Biochemist: What surface does the binder cover? The target is a putative bacterial Fis-like DNA-binding protein, and the binder is a nanobody.

Target sequence: MTLLSDNNPASQALSTHVTMTLKNYFETLEGEVPSDVYQMVISQVERPLIEFVLNETAFNQSRSAEILGINRNTLRKKMQLYKITPA

Starting nanobody: QVQLVESGGGLVQAGDSLRLSCAASGRTFSDYAMGWFRQALGKEREFVAVIDNYIGQTYYTDSVKGRFTISRDNAKNTVYLQMNSLKPEDTAVYYCARLAEGMFFGFRLRSGYDYWGQGTQVTVSS

Modelled complex:
């Protein structure tokens, strides 16, 4: 049977990119203490996710929240946090 | 083109405070993370601090944690480094730098930055 789907040779899995990026980041610490890594990663992924969906809906917040699977108030809070506004 | 100009360096005594400023030209200052590096005589330029462009998250090299604070004012296109409890080992030329787009996890590396200021000298006497 085929193994097509997740092994597309033209792309890498998102999870692999996160792991590789973190491995490289931890190497740059050279013995220093890591801190705030959770927020570091989440903010770098969450902002472009929200921006992408907002642009797809022409900044329709109700539709964007529906697509994202979060409530509208949560979306507004994240837009304020990341300073996301229409161009 | 982006220009970065540091100011606020000088000669101070151990234990003193000093605030560095970095004025950036250009319309997209608020779109970029900004960092400070320093280079002591005879040493390689090393990472000091970075502040992101979204939520104001900051990261510091261990030797300055608790003493230095990086901040930014997007309305003035300026990034700051507040340096408290200065030590002679903080003596260096301090450089402001702009992190290249997409290079956030490389913020500790010189190669992560695409524009650099000329530097401002900080000298801490004992």
């Amino acid at each position: 049977m085929t193994l097509l789907s997740d092994n597309n040779p033209a792309s890498q899995a998102l999870s692999t990119h996160v792991t590789m990026t973190l491995k490289n980041y931890f190497e740059t610490l050279e013995g220093e203490v890591p801190s705030d890594v959770y927020q570091m990663v989440i903010s770098q992924v969450e902002r472009p996710l929200i921006e992408f969906v907002l642009n797809e809906t022409a900044f329709n917040q109700s539709r964007s929240a529906e697509i994202l699977g979060i409530n509208r108030n949560t979306l507004r809070k994240k837009m304020q946090l990341y300073k996301i506004t229409p161009a | 083109q982006v220009q970065l100009v540091e100011s606020g360096g000088g000669l101070v005594q151990a234990g003193d405070s000093l605030r560095l400023s970095c004025a950036a030209s250009g319309r997209t200052f608020s779109d970029y993370a900004m960092g400070w590096f320093r280079q002591a005589l005879g040493k390689e330029r090393e990472f000091v601090a970075v502040i992101d462009n979204y939520i104001g998250q900051t990261y510091y090299t261990d030797s300055v944690k608790g003493r230095f604070t990086i901040s930014r004012d997007n309305a003035k296109n300026t990034v700051y480094l507040q340096m408290n409890s200065l030590k002679p080992e903080d003596t260096a030329v301090y450089y402001c730098a702009r992190l290249a787009e997409g290079m956030f996890f490389g913020f500790r590396l010189r190669s992560g930055y695409d524009y650099w200021g000329q530097g401002t000298q900080v000298t801490v006497s004992s």

Structural biologist: A largely helical face, with a hydrophobic patch around the target's Y25, M40 and V41, flanked by charged E32 and R47. The nanobody covers it mainly with CDR2 and CDR3, while framework T61 and D62 hydrogen-bond to the target's E32. Numbering is sequential along each chain, without an antibody scheme. All structures and binding effects here are model predictions, not experimental findings.

Biochemist: The baseline is the best design so far, initially the starting nanobody. What happens to it with Q57→L, F105→M and G106→A?

Structural biologist: A large predicted loss, with no reliable pose. In CDR3, F105 lies against the target's T21, Y25, M40, V41 and Q44, while G106 makes no lasting contact. In CDR2, Q57 only grazes the target's D36 and Q39. Three simultaneous changes leave the cause open.

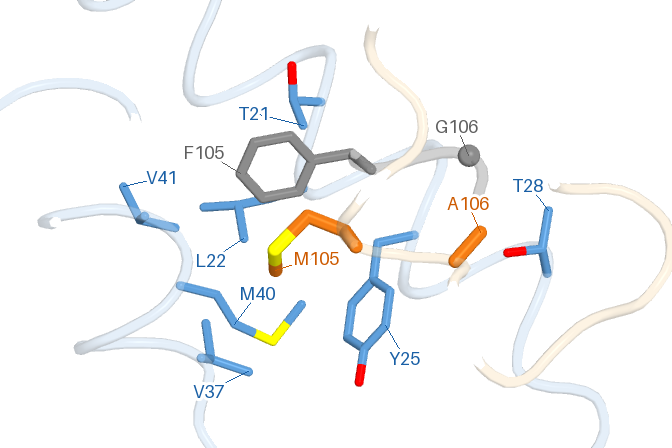
F105→M and G106→A near target T21, Y25, M40 and V41, with old side chains gray, new ones orange and target residues blue. Each close-up shows one of several predicted models, with close polar atoms joined by dashes; the text follows the consensus of the predictions, so the two can differ.

Biochemist: What about F105→D with F107→Y?

Structural biologist: The predicted loss is large, and the complex cannot be placed confidently. Both phenylalanines cover the target's Y25 and M40. Burying aspartate's charge there would plausibly be costly, though the tyrosine's added hydroxyl may contribute.

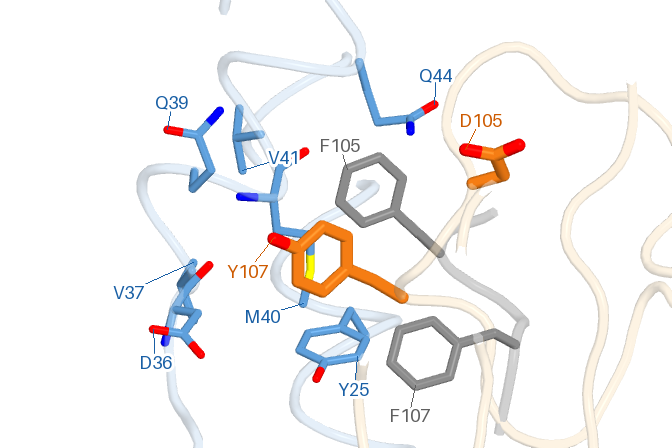
F105→D and F107→Y overlaid on the baseline pose, near target Y25, M40 and V41.

Biochemist: And F105→M with F107→H?

Structural biologist: This mutant also shows a large predicted loss and lacks a dependable pose. Methionine stays hydrophobic and histidine keeps a ring over the target's Y25 and M40, so simple chemistry doesn't explain a change this big.

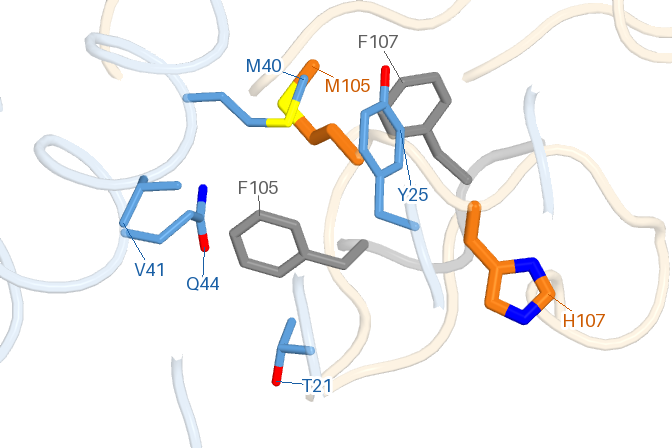
F105→M and F107→H overlaid on the baseline pose, near target T21, Y25 and M40.

Biochemist: How does Q57→L fare with L109→R?

Structural biologist: It brings a large predicted loss, with placement uncertain. Both positions are peripheral: Q57 hardly reaches the target, and L109 in CDR3 touches only the target's T28. Those contacts don't account for the result.

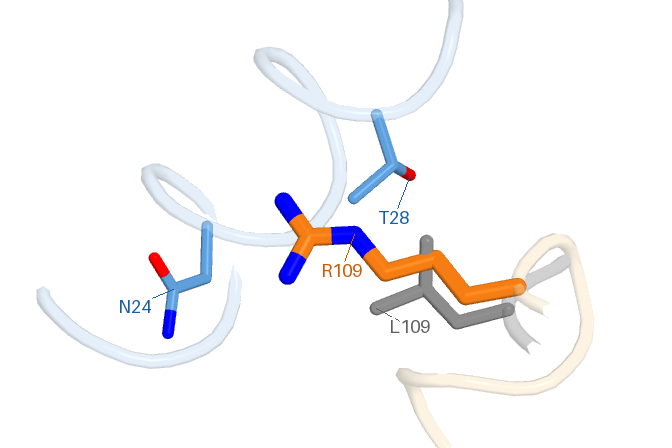
L109→R beside target N24 and T28.

Biochemist: Suppose we combine I55→T, Q57→N and R108→F.

Structural biologist: That gives a large predicted loss and no trustworthy pose. R108 in CDR3 rests on the target's T28 and L29, hydrogen-bonds to the T28 backbone and forms a salt bridge with E32. Phenylalanine can supply neither polar interaction. Threonine also offers less hydrophobic surface where I55 meets the target's Q39, L81 and Y82.

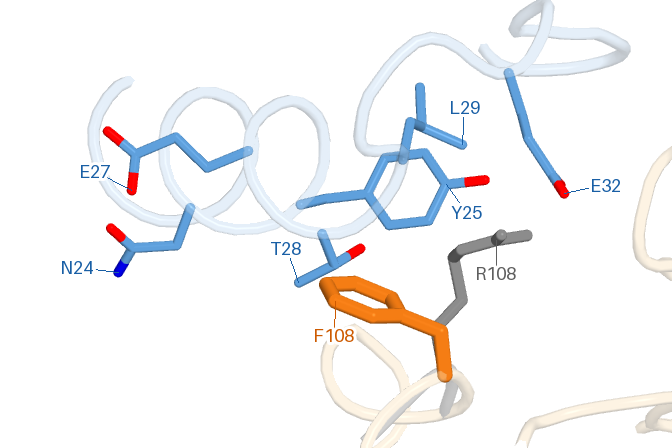
R108→F overlaid on the baseline pose, near target T28, L29 and E32.

Biochemist: What do Y54→D and F107→Y do?

Structural biologist: They produce a large predicted loss, leaving the pose unresolved. Y54 in CDR2 leans on the target's R47 and hydrogen-bonds to it. Aspartate might seem a natural partner for arginine, but it lacks the ring's reach and surface. Its effect can't be separated from that of F107→Y.

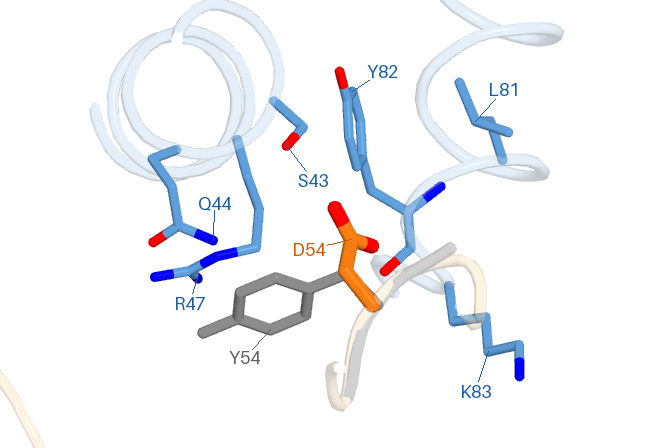
Y54→D overlaid on the baseline pose, near target R47, Y82 and K83.

Biochemist: And Y54→D with Q57→T instead?

Structural biologist: Again the predicted loss is large, without a convincing pose. Since Q57 makes so little contact, I suspect the removal of Y54's ring from the target's R47, although neither mutation appears alone.

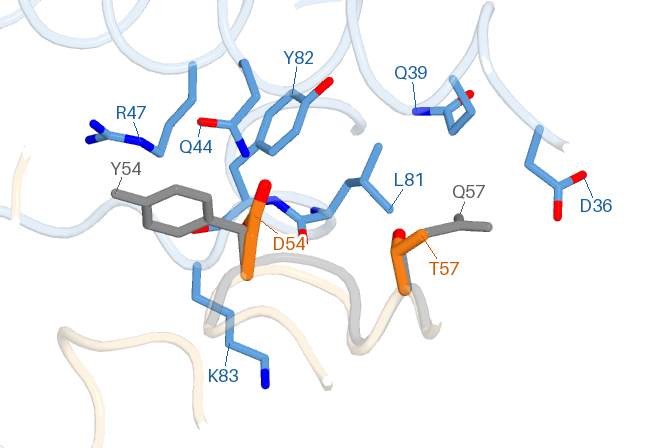
Y54→D and Q57→T overlaid on the baseline pose, near target Q39, R47 and Y82.

Biochemist: How about F105→P with F107→H?

Structural biologist: The pair causes a large predicted loss, and no pose is credible. Proline constrains the backbone and is too short to span the target's patch from T21 to Q44 as F105 does. That could disturb CDR3, whatever the histidine contributes.

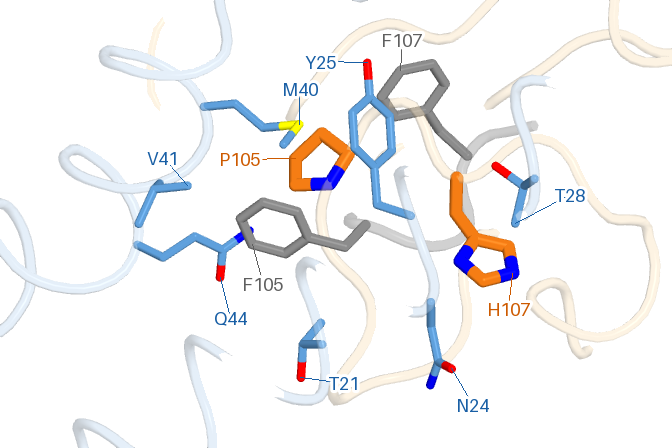
F105→P and F107→H near target T21, Y25, M40 and V41.

Biochemist: What comes of F104→N and R108→G?

Structural biologist: A large predicted loss, with no settled arrangement. Asparagine replaces a CDR3 ring lying against the target's M40 and Q44. Glycine removes the side chain that pairs with the target's E32 and may loosen the loop. Either could be responsible.

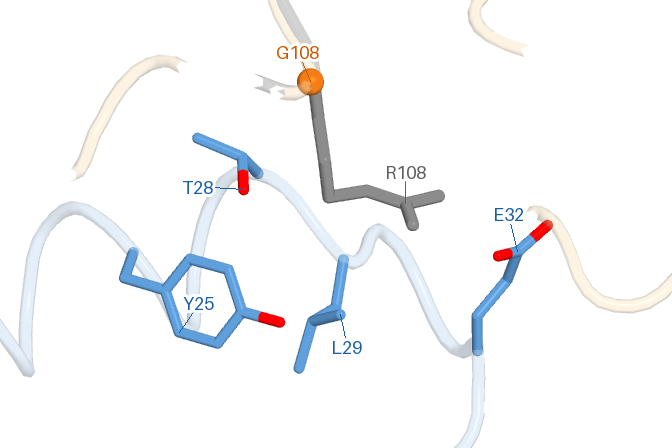
R108→G overlaid on the baseline pose, near target T28, L29 and E32.

Biochemist: Take D52→E, F105→M and L109→R together.

Structural biologist: Here there is a clear predicted gain, and all three mutations enter the baseline. M105 keeps contact with the target's T21, M40, V41 and Q44, exchanging Y25 for L22. A flexible hydrophobic chain may fit well between these helices. R109 touches the target's T28 as leucine did, and position 52 in CDR2 still has no steady partner.

Elsewhere, Y54 trades its hydrogen bond with the target's R47 for a backbone-mediated one with K83. Y59 gains a hydrogen bond to the target's D36 backbone, and F104 leaves the target's M40. No single mutation earns the credit, especially as F105→M and L109→R both appear in earlier predicted losses.

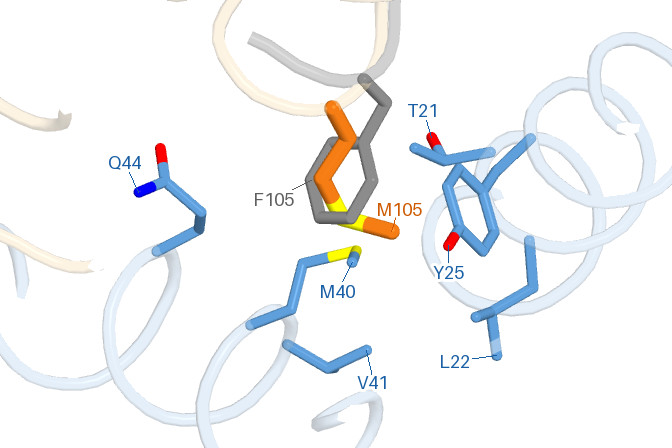
F105→M among target T21, L22, Y25, M40, V41 and Q44.

Biochemist: On that baseline, what about Y54→M, R108→K and R109→K?

Structural biologist: The result is a large predicted loss, with the pose in doubt. Lysine keeps the charge but lacks arginine's flat, branched tip, which may matter where R108 engages the target's Y25, T28, L29 and E32. Methionine also removes the Y54 ring from the target's R47 and Y82.

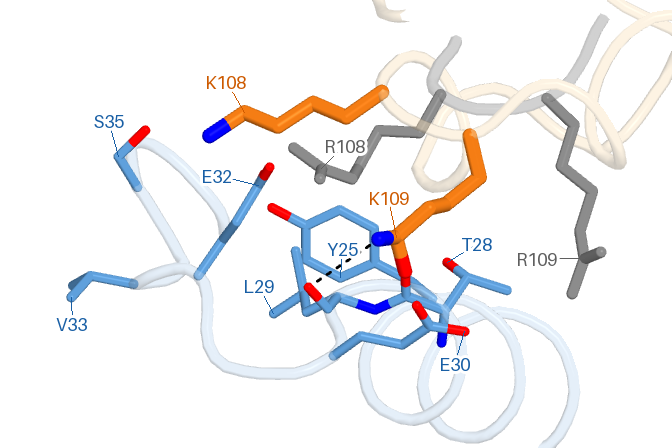
R108→K and R109→K near target Y25, T28, L29 and E32.

Biochemist: And N53→R, Q57→L and M105→L?

Structural biologist: These give a large predicted loss and no reliable placement. Branched leucine may fit the target's L22, M40 and V41 less well than methionine does. But Q57, now against the target's Q39, changes too, and arginine adds bulk and charge at position 53, which has no stable contact in the baseline.

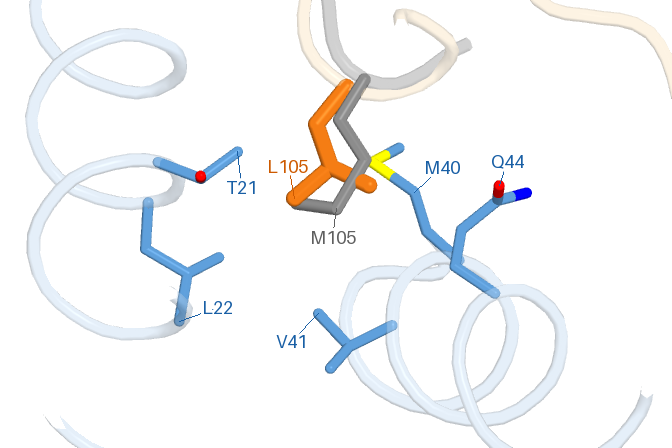
M105→L near target T21, L22, M40 and V41.

Biochemist: What happens with Y54→F and R108→P?

Structural biologist: The prediction is a large loss, with no well-defined complex. Phenylalanine preserves the ring that meets the target's R47 and Y82. Proline seems the likelier cause, since it cannot form R108's salt bridge with the target's E32 and restricts the loop.

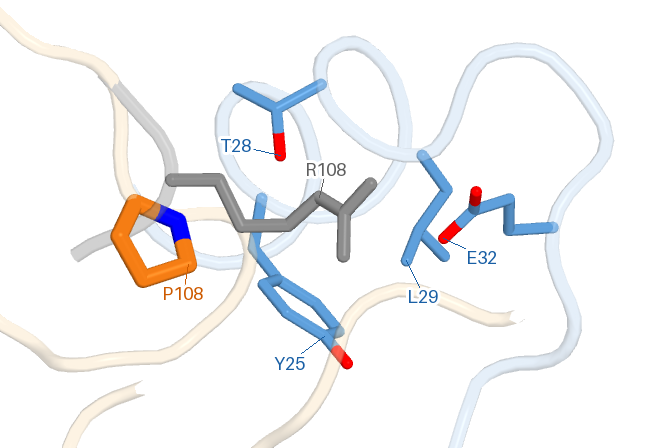
R108→P overlaid on the baseline pose, near target Y25, T28, L29 and E32.

Biochemist: And Y54→F alongside Y59→M and M105→Y?

Structural biologist: Another large predicted loss, lacking a dependable pose. Y59 in CDR2 covers the target's D36 and M40, and methionine has no hydroxyl to bond with the D36 backbone. Tyrosine at 105 may also put a polar group too near the target's L22 and V41. Y54→F remains unisolated.

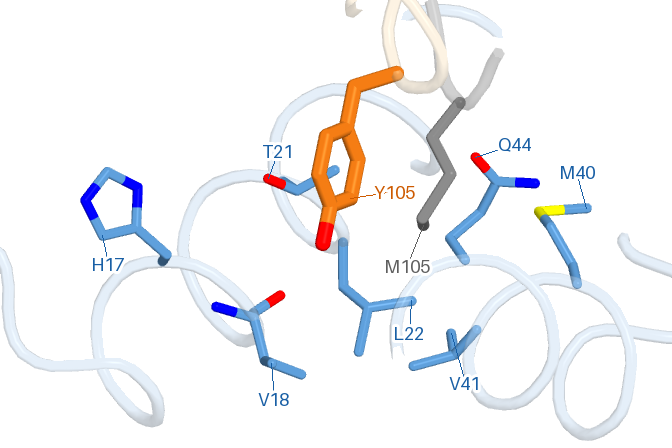
M105→Y overlaid on the baseline pose, near target T21, L22, M40 and V41.

Biochemist: Where do Y54→E and F107→N lead?

Structural biologist: To a large predicted loss and an uncertain pose. Two rings disappear, one from the target's R47 and Y82, the other from its Y25 and M40. Glutamate could in principle pair with R47, but these polar replacements probably cover both surfaces poorly.

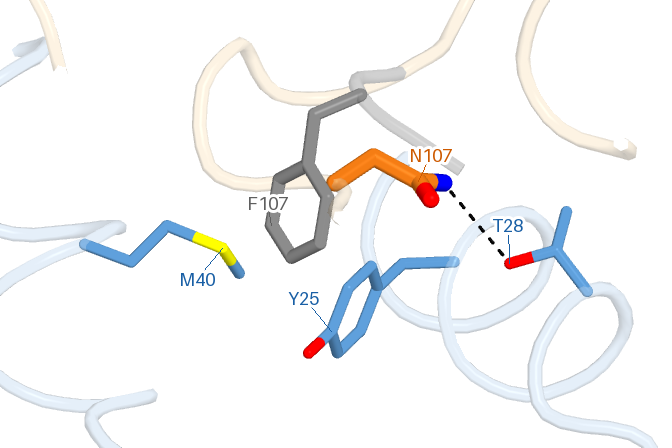
F107→N near target Y25, T28 and M40.

Biochemist: What about Y59→Q with R108→Y?

Structural biologist: A large loss is predicted, and the nanobody has no convincing position. Glutamine can hydrogen-bond but offers no ring to the target's M40, while tyrosine has no positive charge for the target's E32. Both changes could weaken the interface.

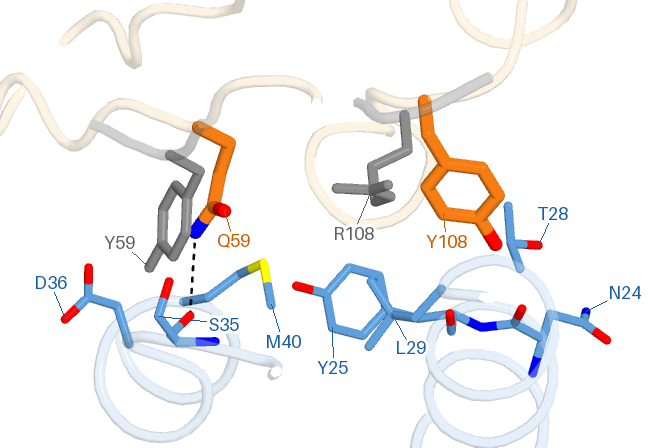
R108→Y and Y59→Q near target Y25, T28, D36 and M40.

Biochemist: How does Q57→L do with F107→H?

Structural biologist: This is a clear predicted gain, and both mutations join the baseline. L57 rests on the target's Q39 as glutamine did, and H107 keeps a ring against the target's Y25 and M40. F104 regains the target's M40, while I55 lets go of Q39. These small shifts don't fully explain the gain. Each mutation also appears in earlier predicted losses, so the surrounding sequence seems to matter.

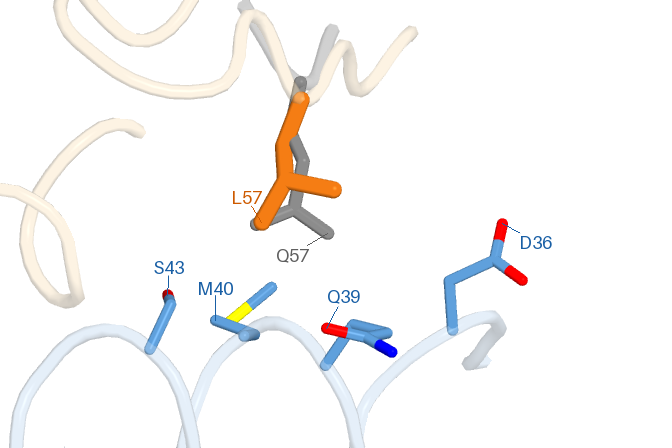
Q57→L near target D36, Q39, M40 and S43.

Biochemist: And Y54→T, R108→H and R109→Q?

Structural biologist: The mutant shows a large predicted loss, though its contacts can be traced. H108 still lies on the target's Y25, T28 and L29, but loses the E32 salt bridge and the hydrogen bond to the T28 backbone. Q109 still touches T28. T54 keeps the target's Y82 and K83, and hydrogen-bonds to R47 instead of lying against it.

The binder's E52 gains a salt bridge with the target's R47, and H107 gains a hydrogen bond to Y25 while leaving M40. The new polar contacts apparently don't compensate for those lost, though no one mutation can be blamed.

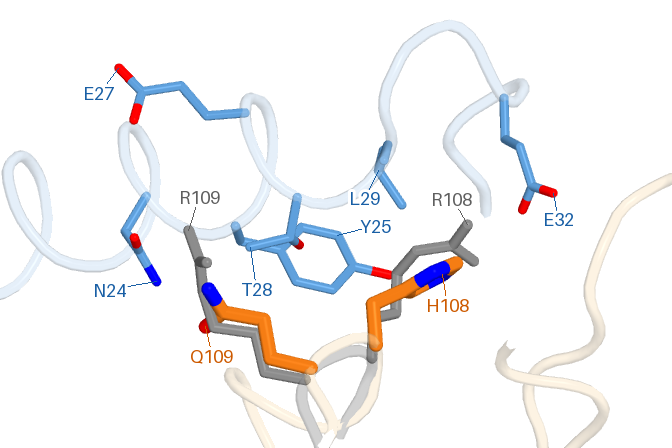
R108→H and R109→Q near target Y25, T28, L29 and E32.

Biochemist: Which design comes out best overall?

Structural biologist: The one carrying D52→E, Q57→L, F105→M, F107→H and L109→R. It is a large predicted gain over the start, with moderate confidence in the modelled interface.

Final nanobody: QVQLVESGGGLVQAGDSLRLSCAASGRTFSDYAMGWFRQALGKEREFVAVIENYIGLTYYTDSVKGRFTISRDNAKNTVYLQMNSLKPEDTAVYYCARLAEGMFMGHRRRSGYDYWGQGTQVTVSS

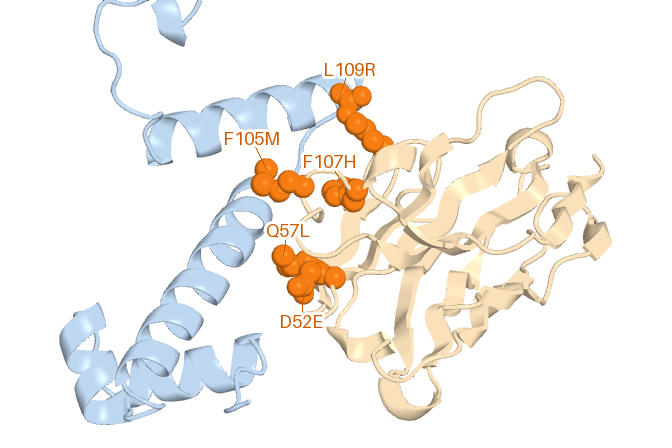
The whole final complex, with the target pale blue, the binder pale orange and side chains that differ from the start as orange spheres.

Biochemist: So what does this target want from a binder?

Structural biologist: The predictions favor covering its hydrophobic patch with CDR3: F104 on the target's M40 and Q44, flexible M105 against T21, L22, M40 and V41, and a ring at 107, here histidine, over Y25 and M40. They favor arginine at 108, reaching the target's E32 and T28 backbone, while framework T61 and D62 also hydrogen-bond to E32.

In CDR2, they favor tyrosine at 54 against the target's R47 and Y82, hydrophobic I55 against L81 and Y82, and tyrosine at 59 for D36 and M40. E52, L57 and R109 make few or no contacts and help only in certain combinations, as far as these mutants show.

The predictions argue against charge or proline at 105, and against replacing R108, Y54 or Y59. Every mutant changes several residues, so these are preferences inferred from combinations.